# Design review: a minibinder against a transglycosylase SLT domain-containing protein

The target was a transglycosylase SLT domain-containing protein from an Actinomycetota bacterium, or possibly one domain of it.

Target sequence: MIVHTVVLAIAIAFPGHTDQALCVARAESNLTTTAISDTGDYGLFQINHRAHPQYALNYLLTLQGNLRAAVRISRHGRDWSAWAPRTRRICGV

Starting binder: DEDLEAEAAMTPEEKEAAMARVRAKIEKIIKENKGDKKLEKIVRDAEAAAKEAGPKMTPVIFLPHLLFLLEFYLDLKND

Predicted starting complex, target first:
Amino acid sequence: MIVHTVVLAIAIAFPGHTDQALCVARAESNLTTTAISDTGDYGLFQINHRAHPQYALNYLLTLQGNLRAAVRISRHGRDWSAWAPRTRRICGV
Amino acid sequence: DEDLEAEAAMTPEEKEAAMARVRAKIEKIIKENKGDKKLEKIVRDAEAAAKEAGPKMTPVIFLPHLLFLLEFYLDLKND
Repeated sequence: MIVHTVVLAIAIAFPGHTDQALCVARAESNLTTTAISDTGDYGLFQINHRAHPQYALNYLLTLQGNLRAAVRISRHGRDWSAWAPRTRRICGV
Repeated sequence: DEDLEAEAAMTPEEKEAAMARVRAKIEKIIKENKGDKKLEKIVRDAEAAAKEAGPKMTPVIFLPHLLFLLEFYLDLKND
């Protein structure tokens, strides 16, 4: 259920780009909403706080907050250029 | 251990009251948004996922997740 809740929330946030967004989230965090990297990347989509200082850290560690930030940064799933080159290659975006 | 202590601290009456509040919120959302096909699909997909998860997916676990998904959808829709 927890994984299914994350998958369903991605589908709600990225209509028309669900498969792409799911691939990116899996590649970045393995669908882990609490993931934190050594380089300051946070949550489901591994959003870098320094690159996006408008989002509080605790906001980026919630499922809802991370998804809303990812939607905005990716222009609703149309532009994945902010994500790691490896992730983009894996997901064909 | 902290999760176990928190669960043990709730009386059966407190658990039931919390669940009743969650059910009421879900029912209100569904009633107020009758005819919204995307919302209806979220309910069906969540129910299907709960069935697939098996007997460990009790209403105490499932209903808060469904409420979250419905509220998240409405927040995005109204944004």

All structures and changes in binding described here were computed, and none was measured.

## 1. A49F, A53F and D79N

In the starting binder, the first reference, Ala49 in helix 3 touched target His4, Ala53 had no steady partner, and the terminal Asp79 formed a salt bridge with target Arg68. The predicted change in binding was a decrease.

Phe49 reached target Leu8 as well as His4, while Phe53 found no partner. The neutral Asn79 only grazed target Arg68, and losing that charge pair may have outweighed the added packing.

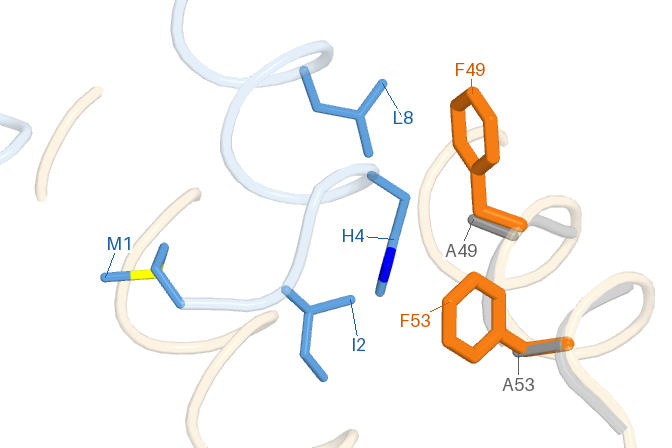
A49F and A53F near target Met1, Ile2, His4 and Leu8, with old side chains gray, new ones orange and target residues blue. Dashes in these pictures mark polar contacts in a single prediction; a bond that most other predictions lack is treated as absent in the text.

## 2. H65N

Binder His65, in helix 4, lay against target Met1 and Thr5. Compared with the reference, H65N was predicted to bind more strongly.

Asn65 touched target Ile2 and Thr5 and hydrogen-bonded to the latter. A compact amide probably suited the threonine hydroxyl better than the ring had. This candidate became the reference.

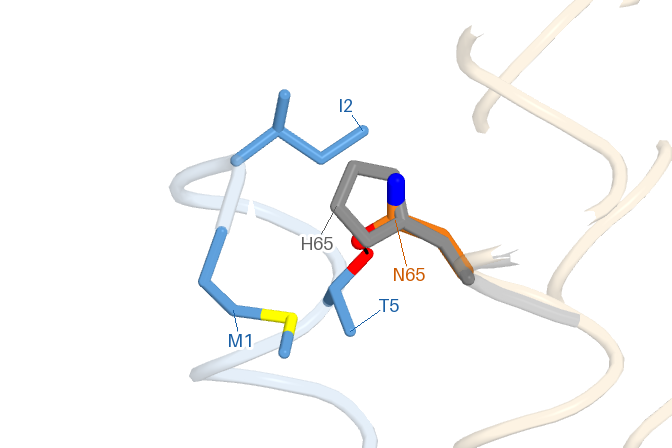
H65N with target Met1, Ile2 and Thr5.

## 3. N65M, Y73M and L76G

Along binder helix 4, Asn65 bonded to target Thr5, Tyr73 touched target Ile12, and Leu76 covered target Ile12, Ala13 and Arg68. Were the binder to take on these mutations, the expected result would be a large loss of binding.

No reliable complex emerged, so new contacts could not be assigned. Methionine could not replace the amide's hydrogen bond, and glycine both removed a side chain and tends to loosen helices, but the cause was not isolated.

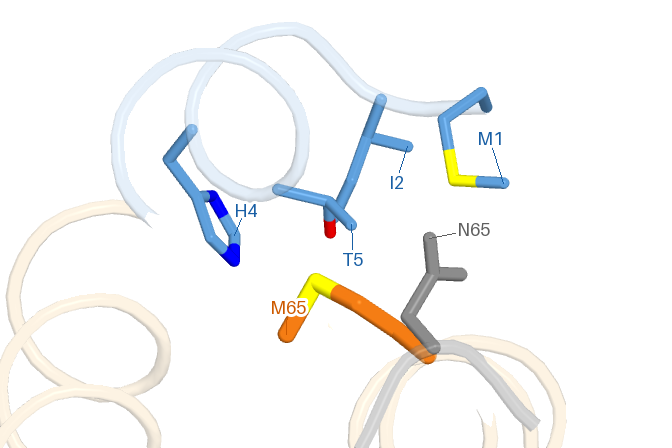
N65M laid onto the earlier design's pose, with target Met1, Ile2, His4 and Thr5.

## 4. D1S, A18M and K34P

Binder Asp1 and Lys34, in loops, and Ala18, in helix 2, had no lasting contact with the target. With these mutations, the modelled association was favored over the reference.

The new residues also stayed off the interface, but binder Asp3 now rested on target Ile2 and hydrogen-bonded to its backbone. The binder's N-terminus may have settled differently, though no single mutation could be credited. All three were carried forward.

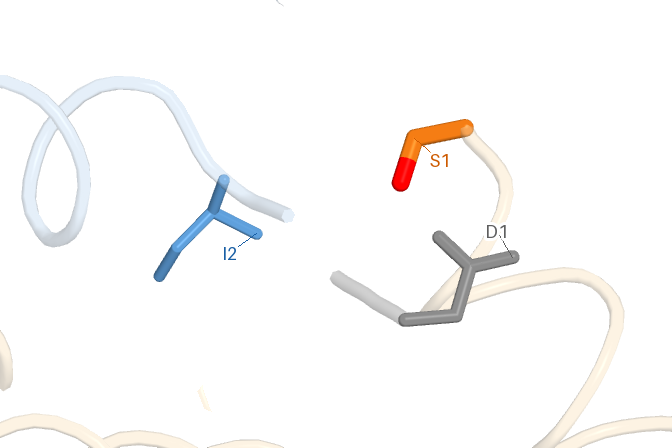
D1S near target Ile2, with the old binder laid onto the new pose.

## 5. N65Y, F68W and F72Y

Binder Asn65 bonded to target Thr5, and Phe68 touched target Met1, Thr5, Leu63 and Gln64. Phe72 sat among target Ala9, Ile12, Ala13, Gln64 and Leu67. The computed effect was a large decrease in binding.

The binder could not be placed with confidence. Enlarging three side chains on one helical face may have crowded a closely fitted surface.

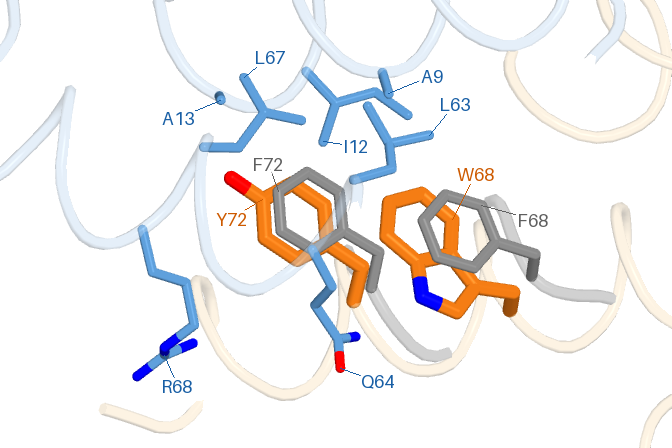
F72Y and F68W with target Ala9, Ile12, Ala13, Leu63, Gln64, Leu67 and Arg68.

## 6. P64A

Binder Pro64, in helix 4, made no steady target contact. Against the reference, P64A was predicted to be about equivalent.

Ala64 made none either. Packing between binder Asp3 and target Ile2 lapsed, as did that between binder Phe68 and target Met1, suggesting that neither mattered much. The reference stayed unchanged.

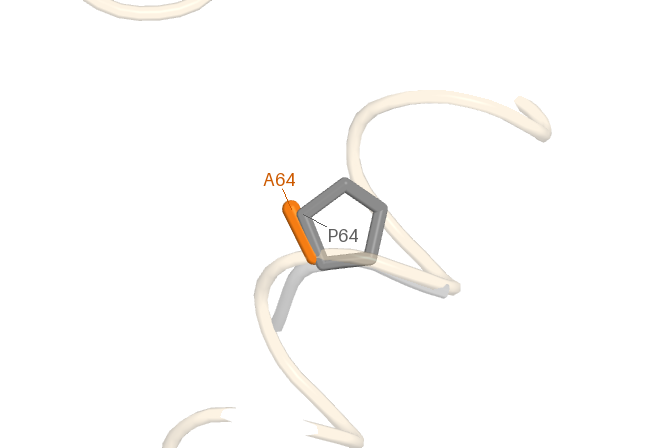
P64A, with no target residue close enough to draw.

## 7. F72Y

Binder Phe72 lay between target Ala9, Ile12 and Ala13 on one side and Gln64 and Leu67 on the other. Adopting F72Y was predicted to bring a large loss of binding.

Tyr72 lost target Ala9, and binder Leu76 came away from target Ala13 and Arg68. The only addition was a hydroxyl, so this largely nonpolar site probably lacked the room or the polar partner to accept it.

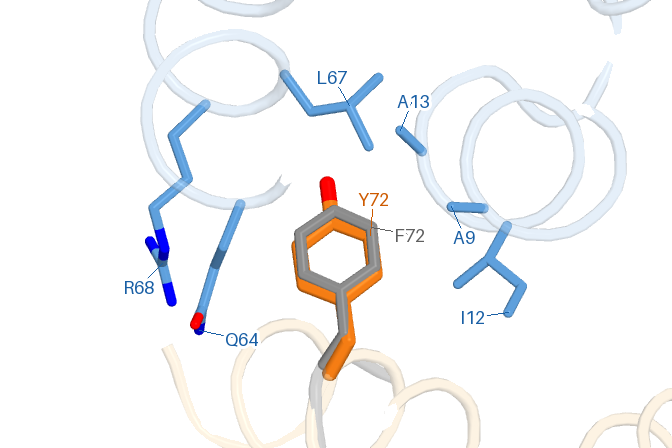
F72Y with target Ala9, Ile12, Ala13, Gln64, Leu67 and Arg68.

## 8. D3V, D45M and F72I

Binder Asp3 bonded to the backbone of target Ile2, Asp45 in helix 3 touched target Leu8, and Phe72 filled its site between the target helices. For this candidate, the computed association was strongly disfavored relative to the reference.

Val3 lost its hold, while Met45 stayed on target Leu8. Ile72 kept only target Gln64, and binder Leu76 lost target Ile12. The shorter, branched isoleucine apparently could not span the ring's site, although the missing backbone bond may also have contributed.

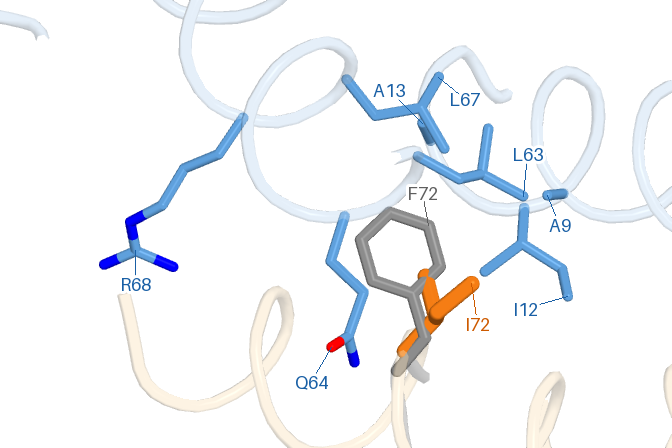
F72I with target Ala9, Ile12, Ala13, Leu63, Gln64, Leu67 and Arg68.

## 9. V22N, E47I and P64A

Binder Val22, Glu47 and Pro64, in helices 2, 3 and 4 respectively, had no steady target partners. The predicted change in binding was an increase.

Their replacements had none either. Binder Ala53 gained contact with target His4, and Asp3 lost its packing against target Ile2 but kept the hydrogen bond. These shifts did not clearly explain the gain. P64A alone had been neutral, which pointed to the other mutations or to the combination. All three entered the reference.

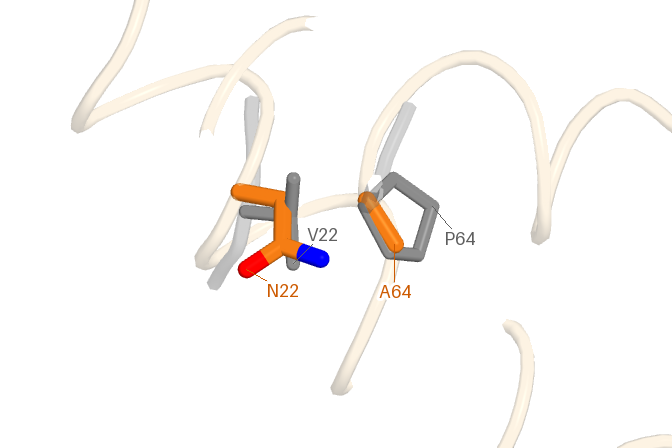
V22N and P64A, with no target residue near enough to show.

## 10. A53N, I61V and F72M

Binder Ala53 touched target His4, Ile61 grazed target Ile2, and Phe72 held its site, including target Ala13. Compared with the reference, modelled binding was far weaker.

Asn53 added a hydrogen bond to target His4, and Val61 settled against target Ile2. However, Met72 missed target Ala13, and binder Leu76 lost target Ile12 and Arg68. Gains at the edge seemingly could not offset looser central packing.

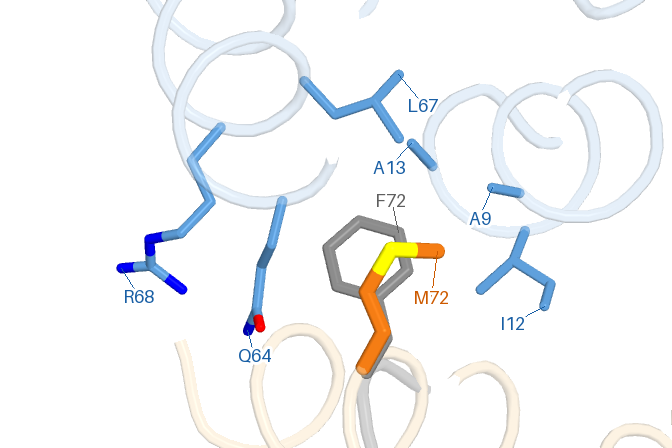
F72M with target Ala9, Ile12, Ala13, Gln64, Leu67 and Arg68.

## 11. A46G

Binder Ala46, in helix 3, only brushed target Leu8. Were the binder to take on A46G, essentially no change in binding would be expected.

Gly46 brushed the same leucine, suggesting that the methyl group had contributed little. The mutation was not kept.

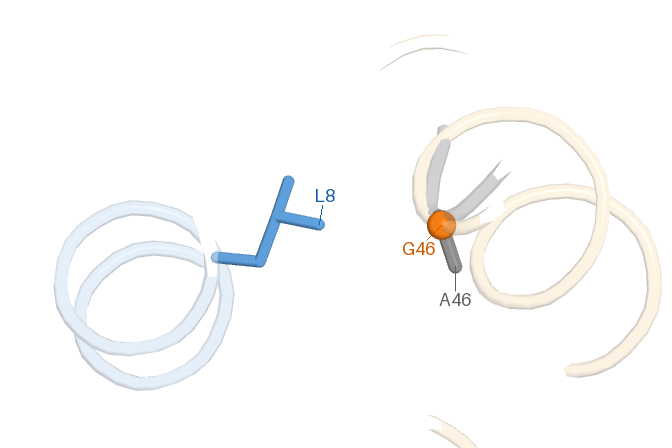
A46G with target Leu8.

## 12. E52D, L69F and L76F

Binder Glu52 touched target His4, Leu69 nestled among target Thr5, Leu8, Ala9 and Ile12, and Leu76 covered target Ile12, Ala13 and Arg68. This candidate's predicted association was heavily disfavored relative to the reference.

Asp52 and Phe69 kept their predecessors' partners, but Phe76 shifted to target Ala13 and Val71. Binder Phe72 lost target Ala9, Ala53 lost target His4, and Asp3 lost its backbone bond. The bulkier rings may have propped the surfaces apart.

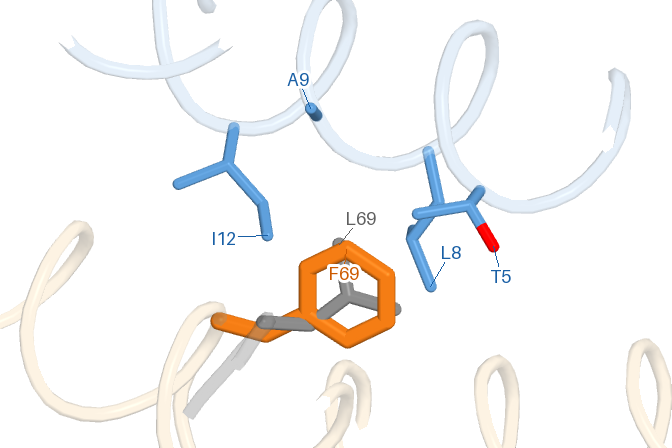
L69F with target Thr5, Leu8, Ala9 and Ile12.

## 13. D3P, A49T and K56M

Binder Asp3 bonded to the backbone of target Ile2, which the binder's loop residue Lys56 also grazed. Ala49 now only skimmed target His4 and Leu8. The computed change in binding was negligible.

Pro3 gave up the bond and lightly touched target Met1 and Ile2, Thr49 sat more firmly against target His4 and Leu8, and Met56 remained marginal. Either the effects cancelled or each was small. The reference was retained.

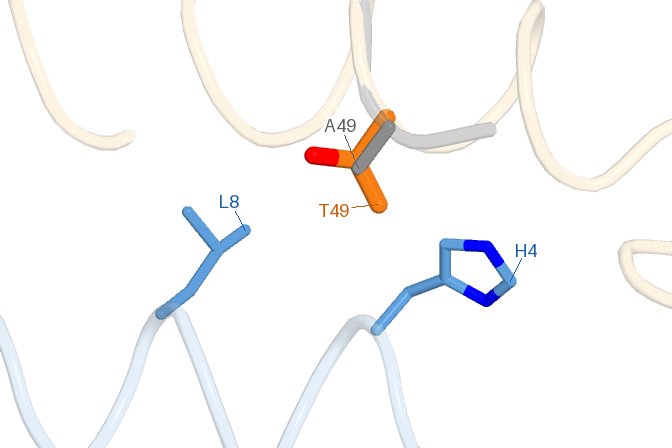
A49T with target His4 and Leu8.

## 14. I61L, F68Y and L76N

Binder Ile61 grazed target Ile2, Phe68 lay on target Leu63 and Gln64, and Leu76 covered target Ile12, Ala13 and Arg68. Against the reference, predicted binding was much weaker.

No dependable binding arrangement was found. Placing polar groups at 68 and 76 plausibly spoiled the nonpolar face of helix 4, though neither mutation was tested alone.

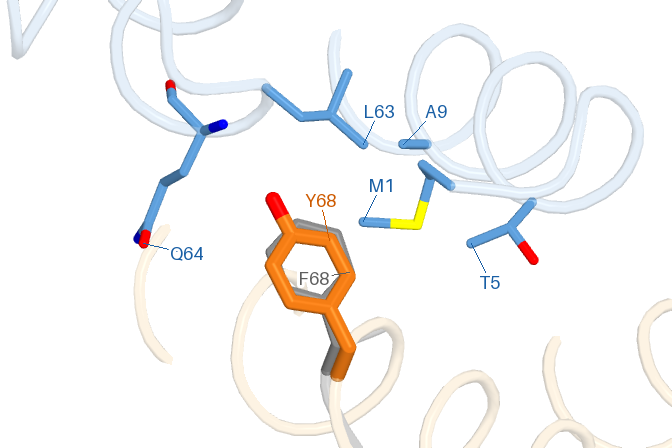
F68Y with target Met1, Thr5, Ala9, Leu63 and Gln64.

## 15. D3I, D45A and L69Q

Binder Asp3 bonded to target Ile2, Asp45 touched target Leu8, and Leu69 contacted target Thr5, Leu8, Ala9 and Ile12. Taking on these mutations was predicted to cause a loss of binding.

The binder docked differently. Ala45 and Gln69 had no steady contacts, while Ile3 met target Leu8, Ala11 and Ile12. Glutamine was probably too polar for the leucine's patch, part of which the new isoleucine took over.

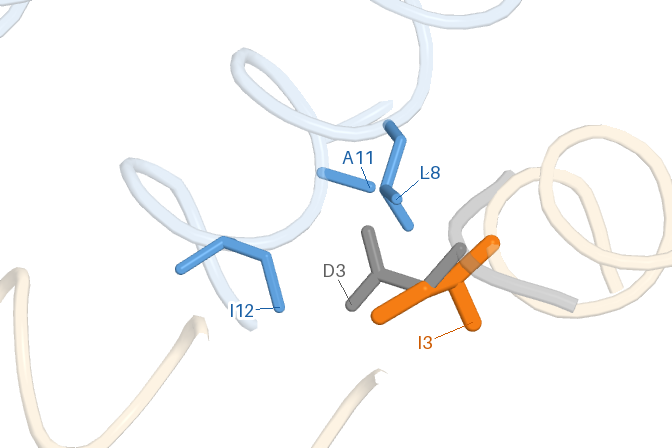
D3I with target Leu8, Ala11 and Ile12, with the old binder laid onto the new pose.

## 16. F72M

Binder Phe72, touching target Ala9, Ile12, Ala13, Gln64 and Leu67, was this time replaced by methionine alone. The modelled association was disfavored relative to the reference.

As in candidate 10, Met72 missed target Ala13, and binder Leu76 lost target Ile12 and Arg68. A flexible chain seemed a poor substitute for the flat ring, even though both are nonpolar. The larger loss in candidate 10 suggested that A53N, I61V or both had added a cost there despite their new contacts.

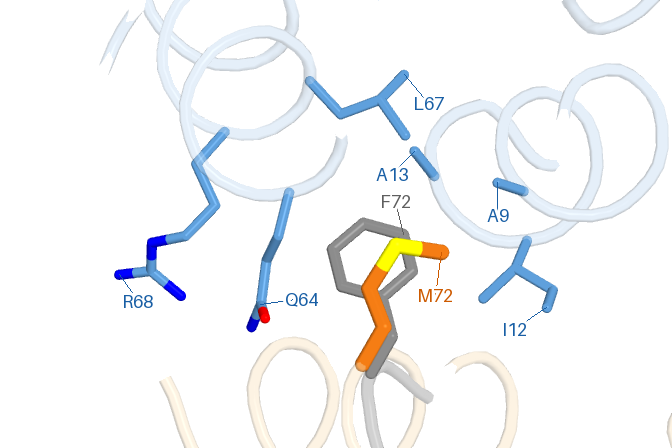
F72M beside target Ala9, Ile12, Ala13, Gln64, Leu67 and Arg68.

## 17. L4A

Binder Leu4, in helix 1, had no persistent target contact. Predicted binding was essentially unchanged.

Ala4 also stayed clear, while binder Asp3 and Asn65 both gained contact with target Met1, Asp3 bonding to its backbone. As in candidate 6, contacts at the target's N-terminus appeared to count for little. L4A was not carried forward.

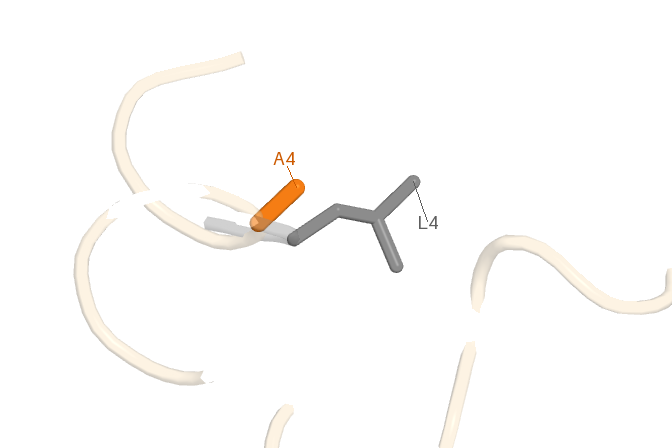
L4A, with no target residue close enough to draw.

## 18. A53P, L69F and D79M

Binder Ala53 touched target His4, Leu69 lay among target Thr5, Leu8, Ala9 and Ile12, and Asp79 paired with target Arg68. Compared with the reference, computed binding was far weaker.

Pro53 left the interface, and Met79 exchanged the salt bridge for packing against target Val71 and Arg72. Phe69 kept the leucine's partners, but binder Asn65 lost its packing against target Thr5, Asp3 lost its backbone bond, and Phe72 lost target Ala9. The last two losses had also accompanied L69F in candidate 12, hinting at crowding. A proline within helix 3 and the missing charge could also have hurt.

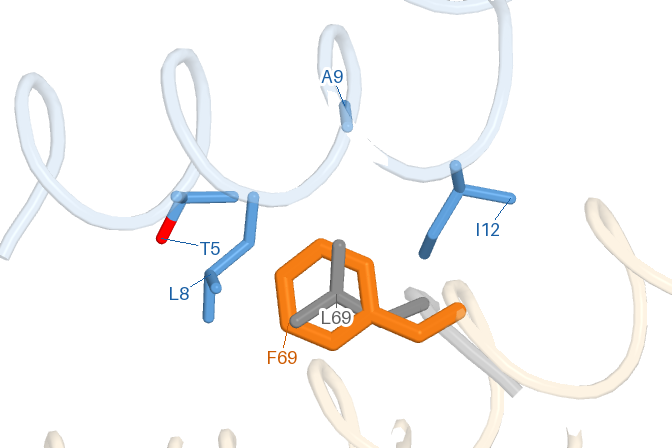
L69F beside target Thr5, Leu8, Ala9 and Ile12.

## The final design and what the target wants

Candidate 9 was the best overall, with predicted binding far better than the start. It carried D1S, A18M, V22N, K34P, E47I, P64A and H65N.

Final binder: SEDLEAEAAMTPEEKEAMMARNRAKIEKIIKENPGDKKLEKIVRDAIAAAKEAGPKMTPVIFLANLLFLLEFYLDLKND

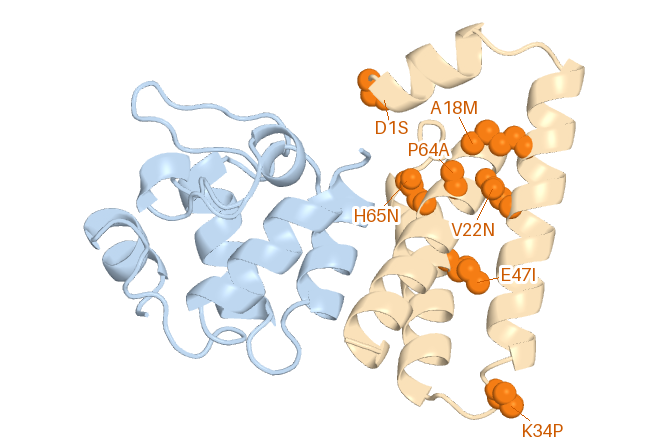
The whole final complex, with the target pale blue, the binder pale orange and side chains that differ from the start as orange spheres.

The predictions favored a closely fitted nonpolar face on binder helix 4. Phe72, between the target's Ala9, Ile12 and Ala13 and its Gln64 and Leu67, had the clearest support, since tyrosine and methionine each weakened predicted binding alone. Around it, the favored residues were Leu69 over target Leu8 and Ala9, Leu76 over target Ile12 and Ala13, Phe68 against target Leu63, and Tyr73 against target Ile12, although these were only changed in combinations.

Polar partners bordered that face. A small hydrogen-bonding residue, Asn65, was favored opposite target Thr5. Binder Asp75 and Asp79 paired with target Arg68, and Asp75, never mutated, also bonded to target Gln64.

Binder positions 4, 46 and 64 tolerated smaller residues, and two predicted gains came from groups of mutations outside the interface. Extra contacts near target Met1, Ile2 and His4 were no reliable guide to improvement. The predictions disfavored candidates that enlarged, shortened or added polarity to the central nonpolar side chains, and those that removed the acid at position 79.